Q: The target is the protein with UniProt accession Q56419: MEGRTLEEVQEEVFKRHGVLVPKKELEDLAKALEEAGLLLTEKVEARLKEEEEKLKRERPMRLAGLSYPEGEREARAFLEAFRASYPGEGEEARVLLMPHLEPSRVPEVYGAALAALEKTPPPERIYLVGVAHRPLKEKAAALPVPFQTPFGPALPDLPALQALDALLPFELFNTPLAFREEHSLELPLFFLKGRFPEARVLPLLVARRSPELGEALKVVLRDFPGLLVLAVDLSHVGPRFGDTPLTRTLAEEARRRDLGFLERLAEGEPEAALAFLGANPTRIDGVEVVASLLPLLRERKGKVLAHRLDLEAPTLSAVGAGTLVL

The starting design is a 104-residue minibinder: SPIEEAKRLIEELIRLFQEGRPEEILEKLKEAIKILIENGASPEEVAEIAFRAAMELVRRGAPPELILRLVKEVARAAEEAGASRETVQRIAIEAYERIREEVG

In silico complex, binder last:
Amino acid sequence: MEGRTLEEVQEEVFKRHGVLVPKKELEDLAKALEEAGLLLTEKVEARLKEEEEKLKRERPMRLAGLSYPEGEREARAFLEAFRASYPGEGEEARVLLMPHLEPSRVPEVYGAALAALEKTPPPERIYLVGVAHRPLKEKAAALPVPFQTPFGPALPDLPALQALDALLPFELFNTPLAFREEHSLELPLFFLKGRFPEARVLPLLVARRSPELGEALKVVLRDFPGLLVLAVDLSHVGPRFGDTPLTRTLAEEARRRDLGFLERLAEGEPEAALAFLGANPTRIDGVEVVASLLPLLRERKGKVLAHRLDLEAPTLSAVGAGTLVL
Amino acid sequence: SPIEEAKRLIEELIRLFQEGRPEEILEKLKEAIKILIENGASPEEVAEIAFRAAMELVRRGAPPELILRLVKEVARAAEEAGASRETVQRIAIEAYERIREEVG
């Protein structure tokens, strides 16, 4: 009933088909359609509740067999191949910035992350901070459950997660369904768990700038030392992202923007990195994460290990990815 | 008076802990915070009272999980009393730091 009365519908049917449908039959049909819509909504809601209850116990793999191998032996060979795609040496990381873009699109960028992990003493825990691609009820969220990987479950660091929640002015454990398909955690976690099988994880998502998260993490990382990982992509350019078609000039600008951003982070100047982006506007995936974590990034100097602007020729678009150690 | 209400709260929470009823401690704290707010207690007064209760439980060996939940309730107390989220977080961090020093 798209703003029409049953009489108007009845008249339209008569005009088009020569049949006068009694009002009762139209009323019965409208009621049946409404009831069918309610049943479909109830099925979707019941399924979502069921998925939410499962996520309170564990987070299953969603990308095994798609983005990385399902079997452990094949997964280890996959890690070795990615490491080999980056011929350089890494450096020890206290903070690691790495992508969450499809690994096969930027193999040497993930390889650089593996090179950094080779130089990094095994941490007791990993603070894995991704980008929420689904809405969160708050600016940030965590899911305090095991995340399945081909290398076994990545176990949550419950004491550190509880401490983090206690230091936030909002409930940290607020949106379990946002984690169900979140590749910004799953893809980096595959590489991290493969290299550090004994480390516990704090799986964190940022939807919007949360200075409160950065202040709380500064305290929690002091008492629960570990590796901080920013699982973020860089420039998003071209029609797939609402921009003009990619040209050589625009690609060069995007590459310069990504590297300028990463280099300022590497100088321990995260505010300058954000200001640089404000002067060179583009869509960068990781802005909200960096803006949230300023207290953890200030005065930490490091090195850019790799960068690629991954070109999508069919869509005239590109996505930047980088590896930075601090 | 708010001071007398704080003393009653602290005594009640200690009693519940000594009787092995820790799940009721959080319920009593929330109830007491609501009463303090309704009687016009400032955010700072509510937070200080809740913090003192938490410290007495720490001294009596309350488990870390309960203490972290109490720190969260101190922050919620400040929020319910009208403090900004920035102030709520500052109070929560201060409470955590003071409790952390006591526990070692």

How does it sit?

A: All structures and binding effects here are computed; none of these binders has been made or measured. The binder docks through helices 4 and 5. On helix 4, Leu68 and Val71 rest against target Ala166, while Lys72 pairs with target Asp165 and hydrogen-bonds to the nearby backbone. On helix 5, Arg85, Val88 and Gln89 meet target Pro169, Ile93 and Tyr96 cover target Leu167, and Glu97 and Arg100 pair with target Arg222 and Asp223, respectively.

Q: The first trial gives the binder asparagine in place of Arg69, histidine in place of Arg85 and lysine in place of Tyr96. What happens?

A: Arg69 grazes target Gln162. Arg85 forms a salt bridge with target Glu138 besides touching Pro169. Tyr96 lies against target Leu167, Val219 and Asp223, hydrogen-bonding to the aspartate. The variant ranks far lower, so the start remains the baseline, the best design so far. No reliable docking emerges. Mostly neutral histidine probably weakens the salt bridge, and lysine lacks tyrosine's broad ring, but the substitutions' effects cannot be separated.

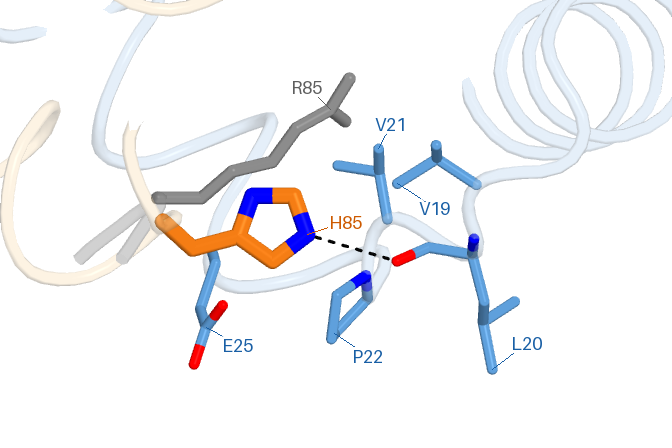
Histidine (orange) in place of Arg85 (gray), with the old binder overlaid on the new pose and target Val19, Leu20, Val21, Pro22 and Glu25 in blue. In every panel, a dashed line is a polar contact in that particular model; the text goes by what most predictions agree on, which may be fewer bonds.

Q: What about leucine in place of Phe17, glutamate in place of Pro22 and isoleucine in place of Val71?

A: Phe17 on helix 1 and Pro22 on helix 2 have no lasting target contact; Val71 touches target Ala166. This design ranks higher and becomes the baseline. Ile71, though larger, only brushes that alanine, and the other two stay off the interface, so the contacts do not explain the gain.

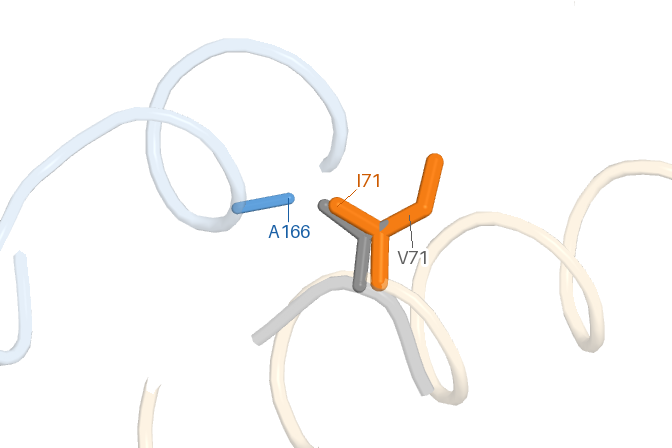
Isoleucine in place of Val71, beside target Ala166.

Q: And leucine in place of Ala53?

A: Ala53, on helix 3, does not engage the target. Predicted binding is about the same, and the baseline stays. Leu53 makes no regular contact either. Binder Leu68 gains contact with target Ala166, and binder Ala92 with target Leu167, apparently to little effect.

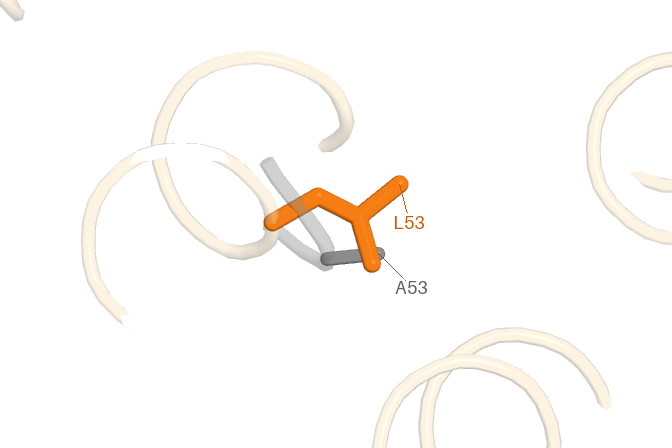
Leucine in place of Ala53, with no target residue close enough to draw.

Q: How do serine in place of Gln89 and aspartate in place of Arg100 fare?

A: Gln89 hydrogen-bonds to the backbone of target Leu167 and Glu212 and leans on Pro169. Arg100 forms a salt bridge with target Asp223, close to the like-charged Arg222. The pair is predicted to diminish binding greatly and is dropped. The binder's placement becomes uncertain. Serine is probably too short to reach those backbone groups, and aspartate may repel target Asp223; either or both could be responsible.

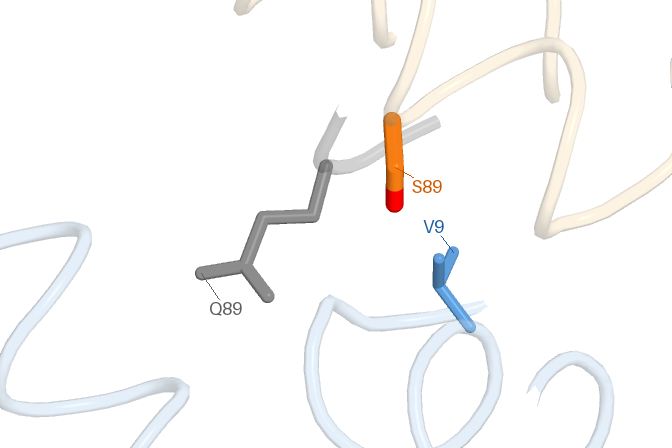
Serine in place of Gln89, with the old binder overlaid on the new pose and target Val9 drawn.

Q: What comes of alanine in place of Leu17 and aspartate in place of Ser84?

A: Neither Leu17 nor Ser84, in the loop before helix 5, keeps contact with the target. Together the substitutions rank slightly higher, and both enter the baseline. The new residues also stay clear, but binder Ile71 settles against target Ala166 and binder Ala92 against target Leu167. Aspartate can stabilize the start of a helix, which might help, though this trial does not isolate it.

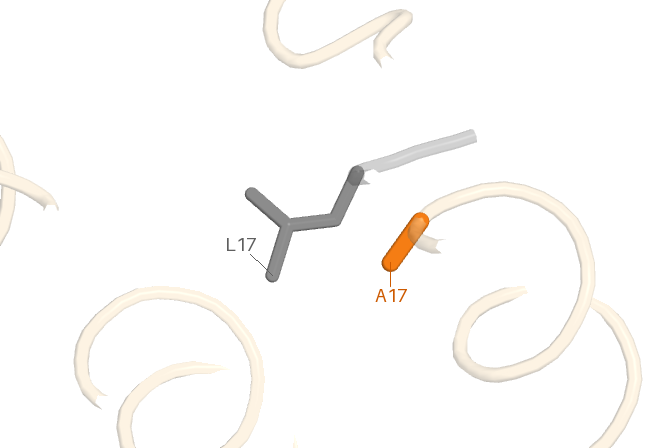
Alanine in place of Leu17, with the old binder overlaid on the new pose and no target residue nearby.

Q: What does glycine in place of Ala75 do?

A: Ala75 sits on helix 4 without a persistent target contact. The ranking hardly moves, so alanine stays. Glycine adds no contact itself, although binder Arg85 gains a hydrogen bond to the backbone of target Pro169. The alanine's methyl group seems to matter little to the interface.

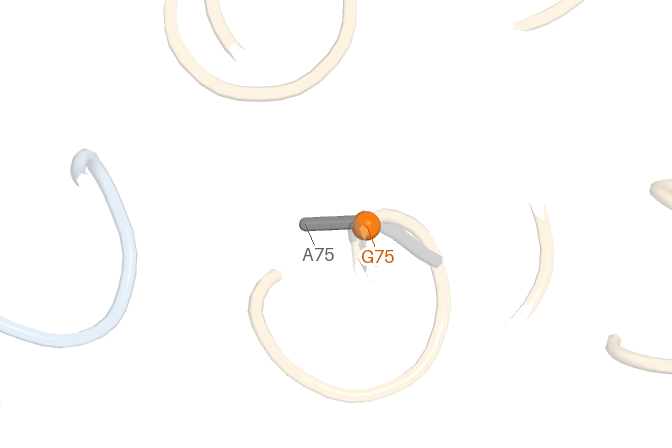
Glycine in place of Ala75, with no target residue in range.

Q: And methionine in place of Ile49 with phenylalanine in place of Leu57?

A: Both old residues belong to helix 3 and lie off the interface. The design ranks about level with the baseline and is set aside. Neither replacement reaches the target, though binder Ile93 now touches target Glu215. Keeping both positions hydrophobic may be why they tolerate the change.

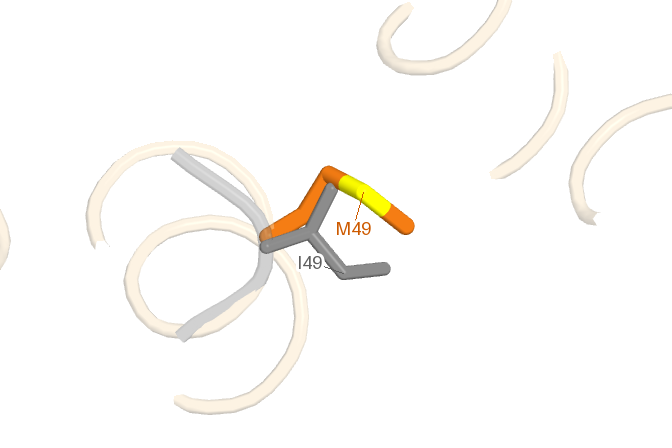
Methionine in place of Ile49, with no target residue nearby.

Q: What about arginine in place of Lys30, together with glycine in place of Ala75?

A: Lys30 on helix 2, like Ala75, has no stable target partner. Predicted binding is essentially unchanged, and neither substitution is kept. The new residues find no partner either, and binder Ala92 loses its contact with target Leu167, suggesting that this contact contributes little.

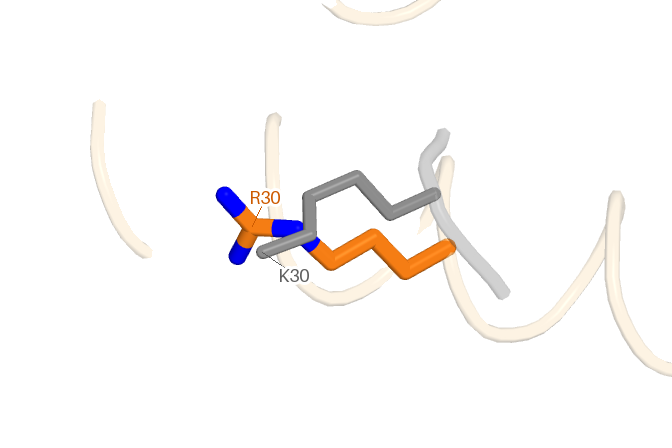
Arginine in place of Lys30, with the old binder overlaid on the new pose and no target residue in range.

Q: The next trial has alanine in place of Leu13, leucine in place of Ala53, phenylalanine in place of Leu57 and lysine in place of Glu79. How does it compare?

A: Leu13 on helix 1 and the helix 3 pair are outside the interface, while Glu79 on helix 4 skims target Pro169. The combination is predicted to boost binding slightly and becomes the baseline. Of the new residues only Lys79 meets the target, lightly, at Pro169 and Phe170. Binder Glu65 also comes to rest against target Gln162. A positive charge may suit this loop, which carries target Glu171, but no single substitution can be credited.

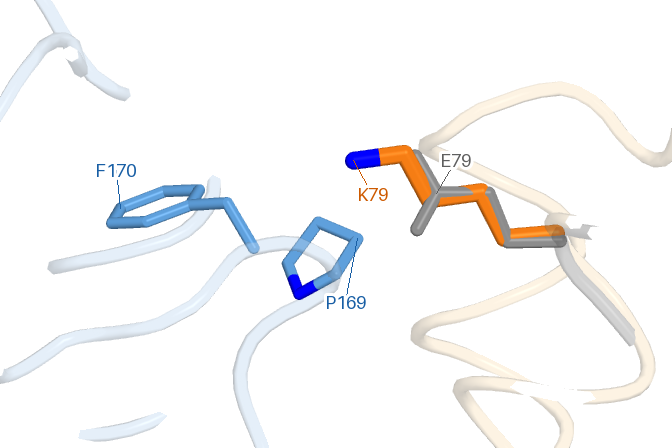
Lysine in place of Glu79, beside target Pro169 and Phe170.

Q: What follows from leucine in place of Ile25 and serine in place of Asp84?

A: Neither Ile25 on helix 2 nor Asp84 in the loop holds on to the target. The result is a near tie, leaving the baseline as it is. The replacements remain out of contact, and binder Glu65 no longer nestles against target Gln162. Restoring serine at no evident cost suggests that Asp84 is not essential.

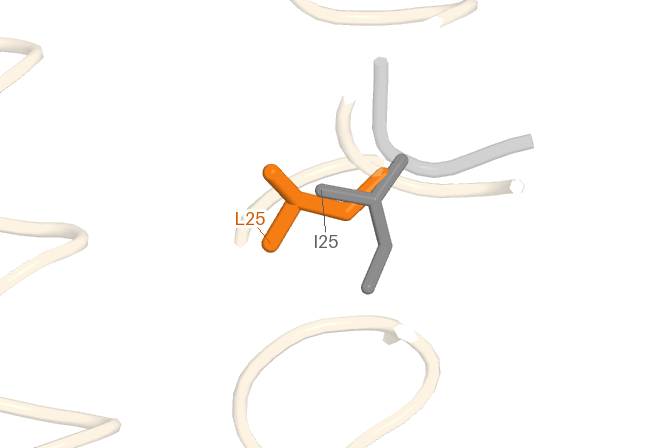
Leucine in place of Ile25, with no target residue close by.

Q: And isoleucine in place of Val46?

A: Val46, on helix 3, has no sustained target contact. The variant ranks about the same and is not adopted. Ile46 stays off the target too. Binder Leu68 gains contact with target Ala166 and binder Lys79 hydrogen-bonds to the backbone of target Pro169, while binder Glu65 loses its packing against target Gln162. These shifts may cancel or simply be minor.

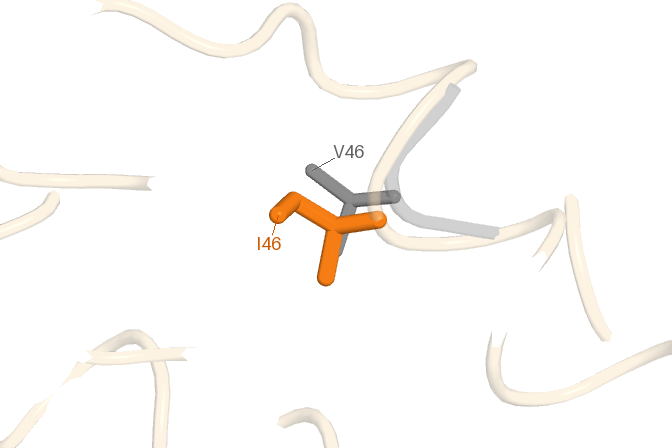
Isoleucine in place of Val46, with no target residue near enough to show.

Q: What if isoleucine in place of Val46 comes with glutamate in place of Lys79 and alanine in place of Glu80?

A: Lys79 brushes target Pro169 and Phe170; its helix 4 neighbor Glu80, like Val46, lacks a regular contact. There is no appreciable change in rank, and the baseline holds. Glu79 grazes only target Pro169, the other two remain clear, and binder Leu68 again meets target Ala166. Since reversing the charge is tolerated here, Lys79 alone is unlikely to explain the earlier gain.

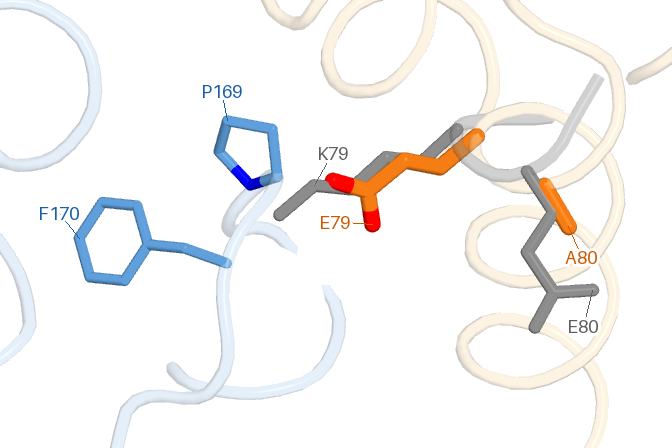
Glutamate in place of Lys79 and alanine in place of Glu80, with target Pro169 and Phe170.

Q: How does alanine in place of Glu80 do alone?

A: Glu80 has no consistent target contact to lose. Predicted binding stays much as it is, so glutamate is retained. Ala80 makes no contact either, while binder Lys79 gains the hydrogen bond to the backbone of target Pro169. The charge at binder position 80 appears dispensable.

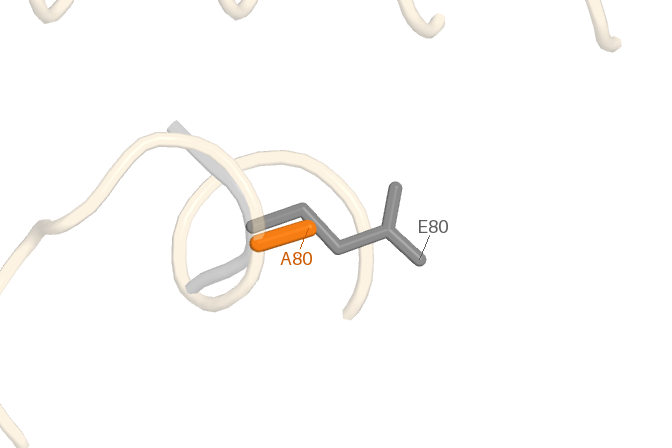
Alanine in place of Glu80, with no target residue nearby.

Q: And leucine in place of Ile25 by itself?

A: Ile25 lies outside the interface. This design ranks alongside the baseline and is not carried forward. Leu25 also stays clear, and its similar size and hydrophobicity probably make it an easy exchange. The hydrogen bond from binder Lys79 to target Pro169 appears again without evident benefit.

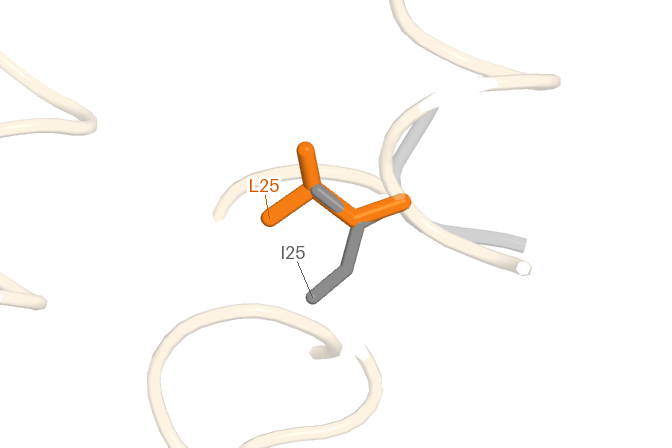
Leucine in place of Ile25, with no target residue in range.

Q: Which design is best overall?

A: The one from the ninth trial: SPIEEAKRLIEEAIRLAQEGREEEILEKLKEAIKILIENGASPEEVAEIAFRLAMEFVRRGAPPELILRLIKEVARAAKEAGADRETVQRIAIEAYERIREEVG

It carries Ala13, Ala17, Glu22, Leu53, Phe57, Ile71, Lys79 and Asp84. It ranks far higher than the start, and its interface is predicted with confidence. Most of these residues do not touch the target, so they may act through the binder's fold.

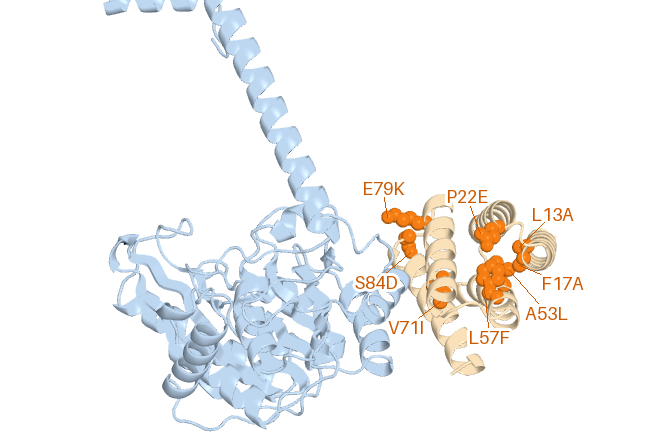
The final complex, with the target pale blue, the binder pale orange and side chains that differ from the start as orange spheres.

Q: What does this target want from a binder?

A: The predictions favor a hydrophobic center edged with matched charges. Binder Leu68 and Ile71 supply aliphatic side chains for target Ala163 and Ala166, binder Val88 covers target Pro169, and binder Ala92, Ile93 and aromatic Tyr96 gather around target Leu167. Long hydrogen-bond donors, binder Lys72 and Gln89, reach the target's backbone. Positive Lys72, Arg76, Arg85 and Arg100 on the binder pair with target Asp165, Glu171, Glu138 and Asp223, respectively, while binder Glu97 answers target Arg222.

The predictions argue against shortening or changing the charge of helix 5's contact residues: both large losses involve positions 85 and 96 or 89 and 100, though none is changed alone. They favor preserving that face and varying the positions around it, bearing in mind that an added contact is not always predicted to boost binding.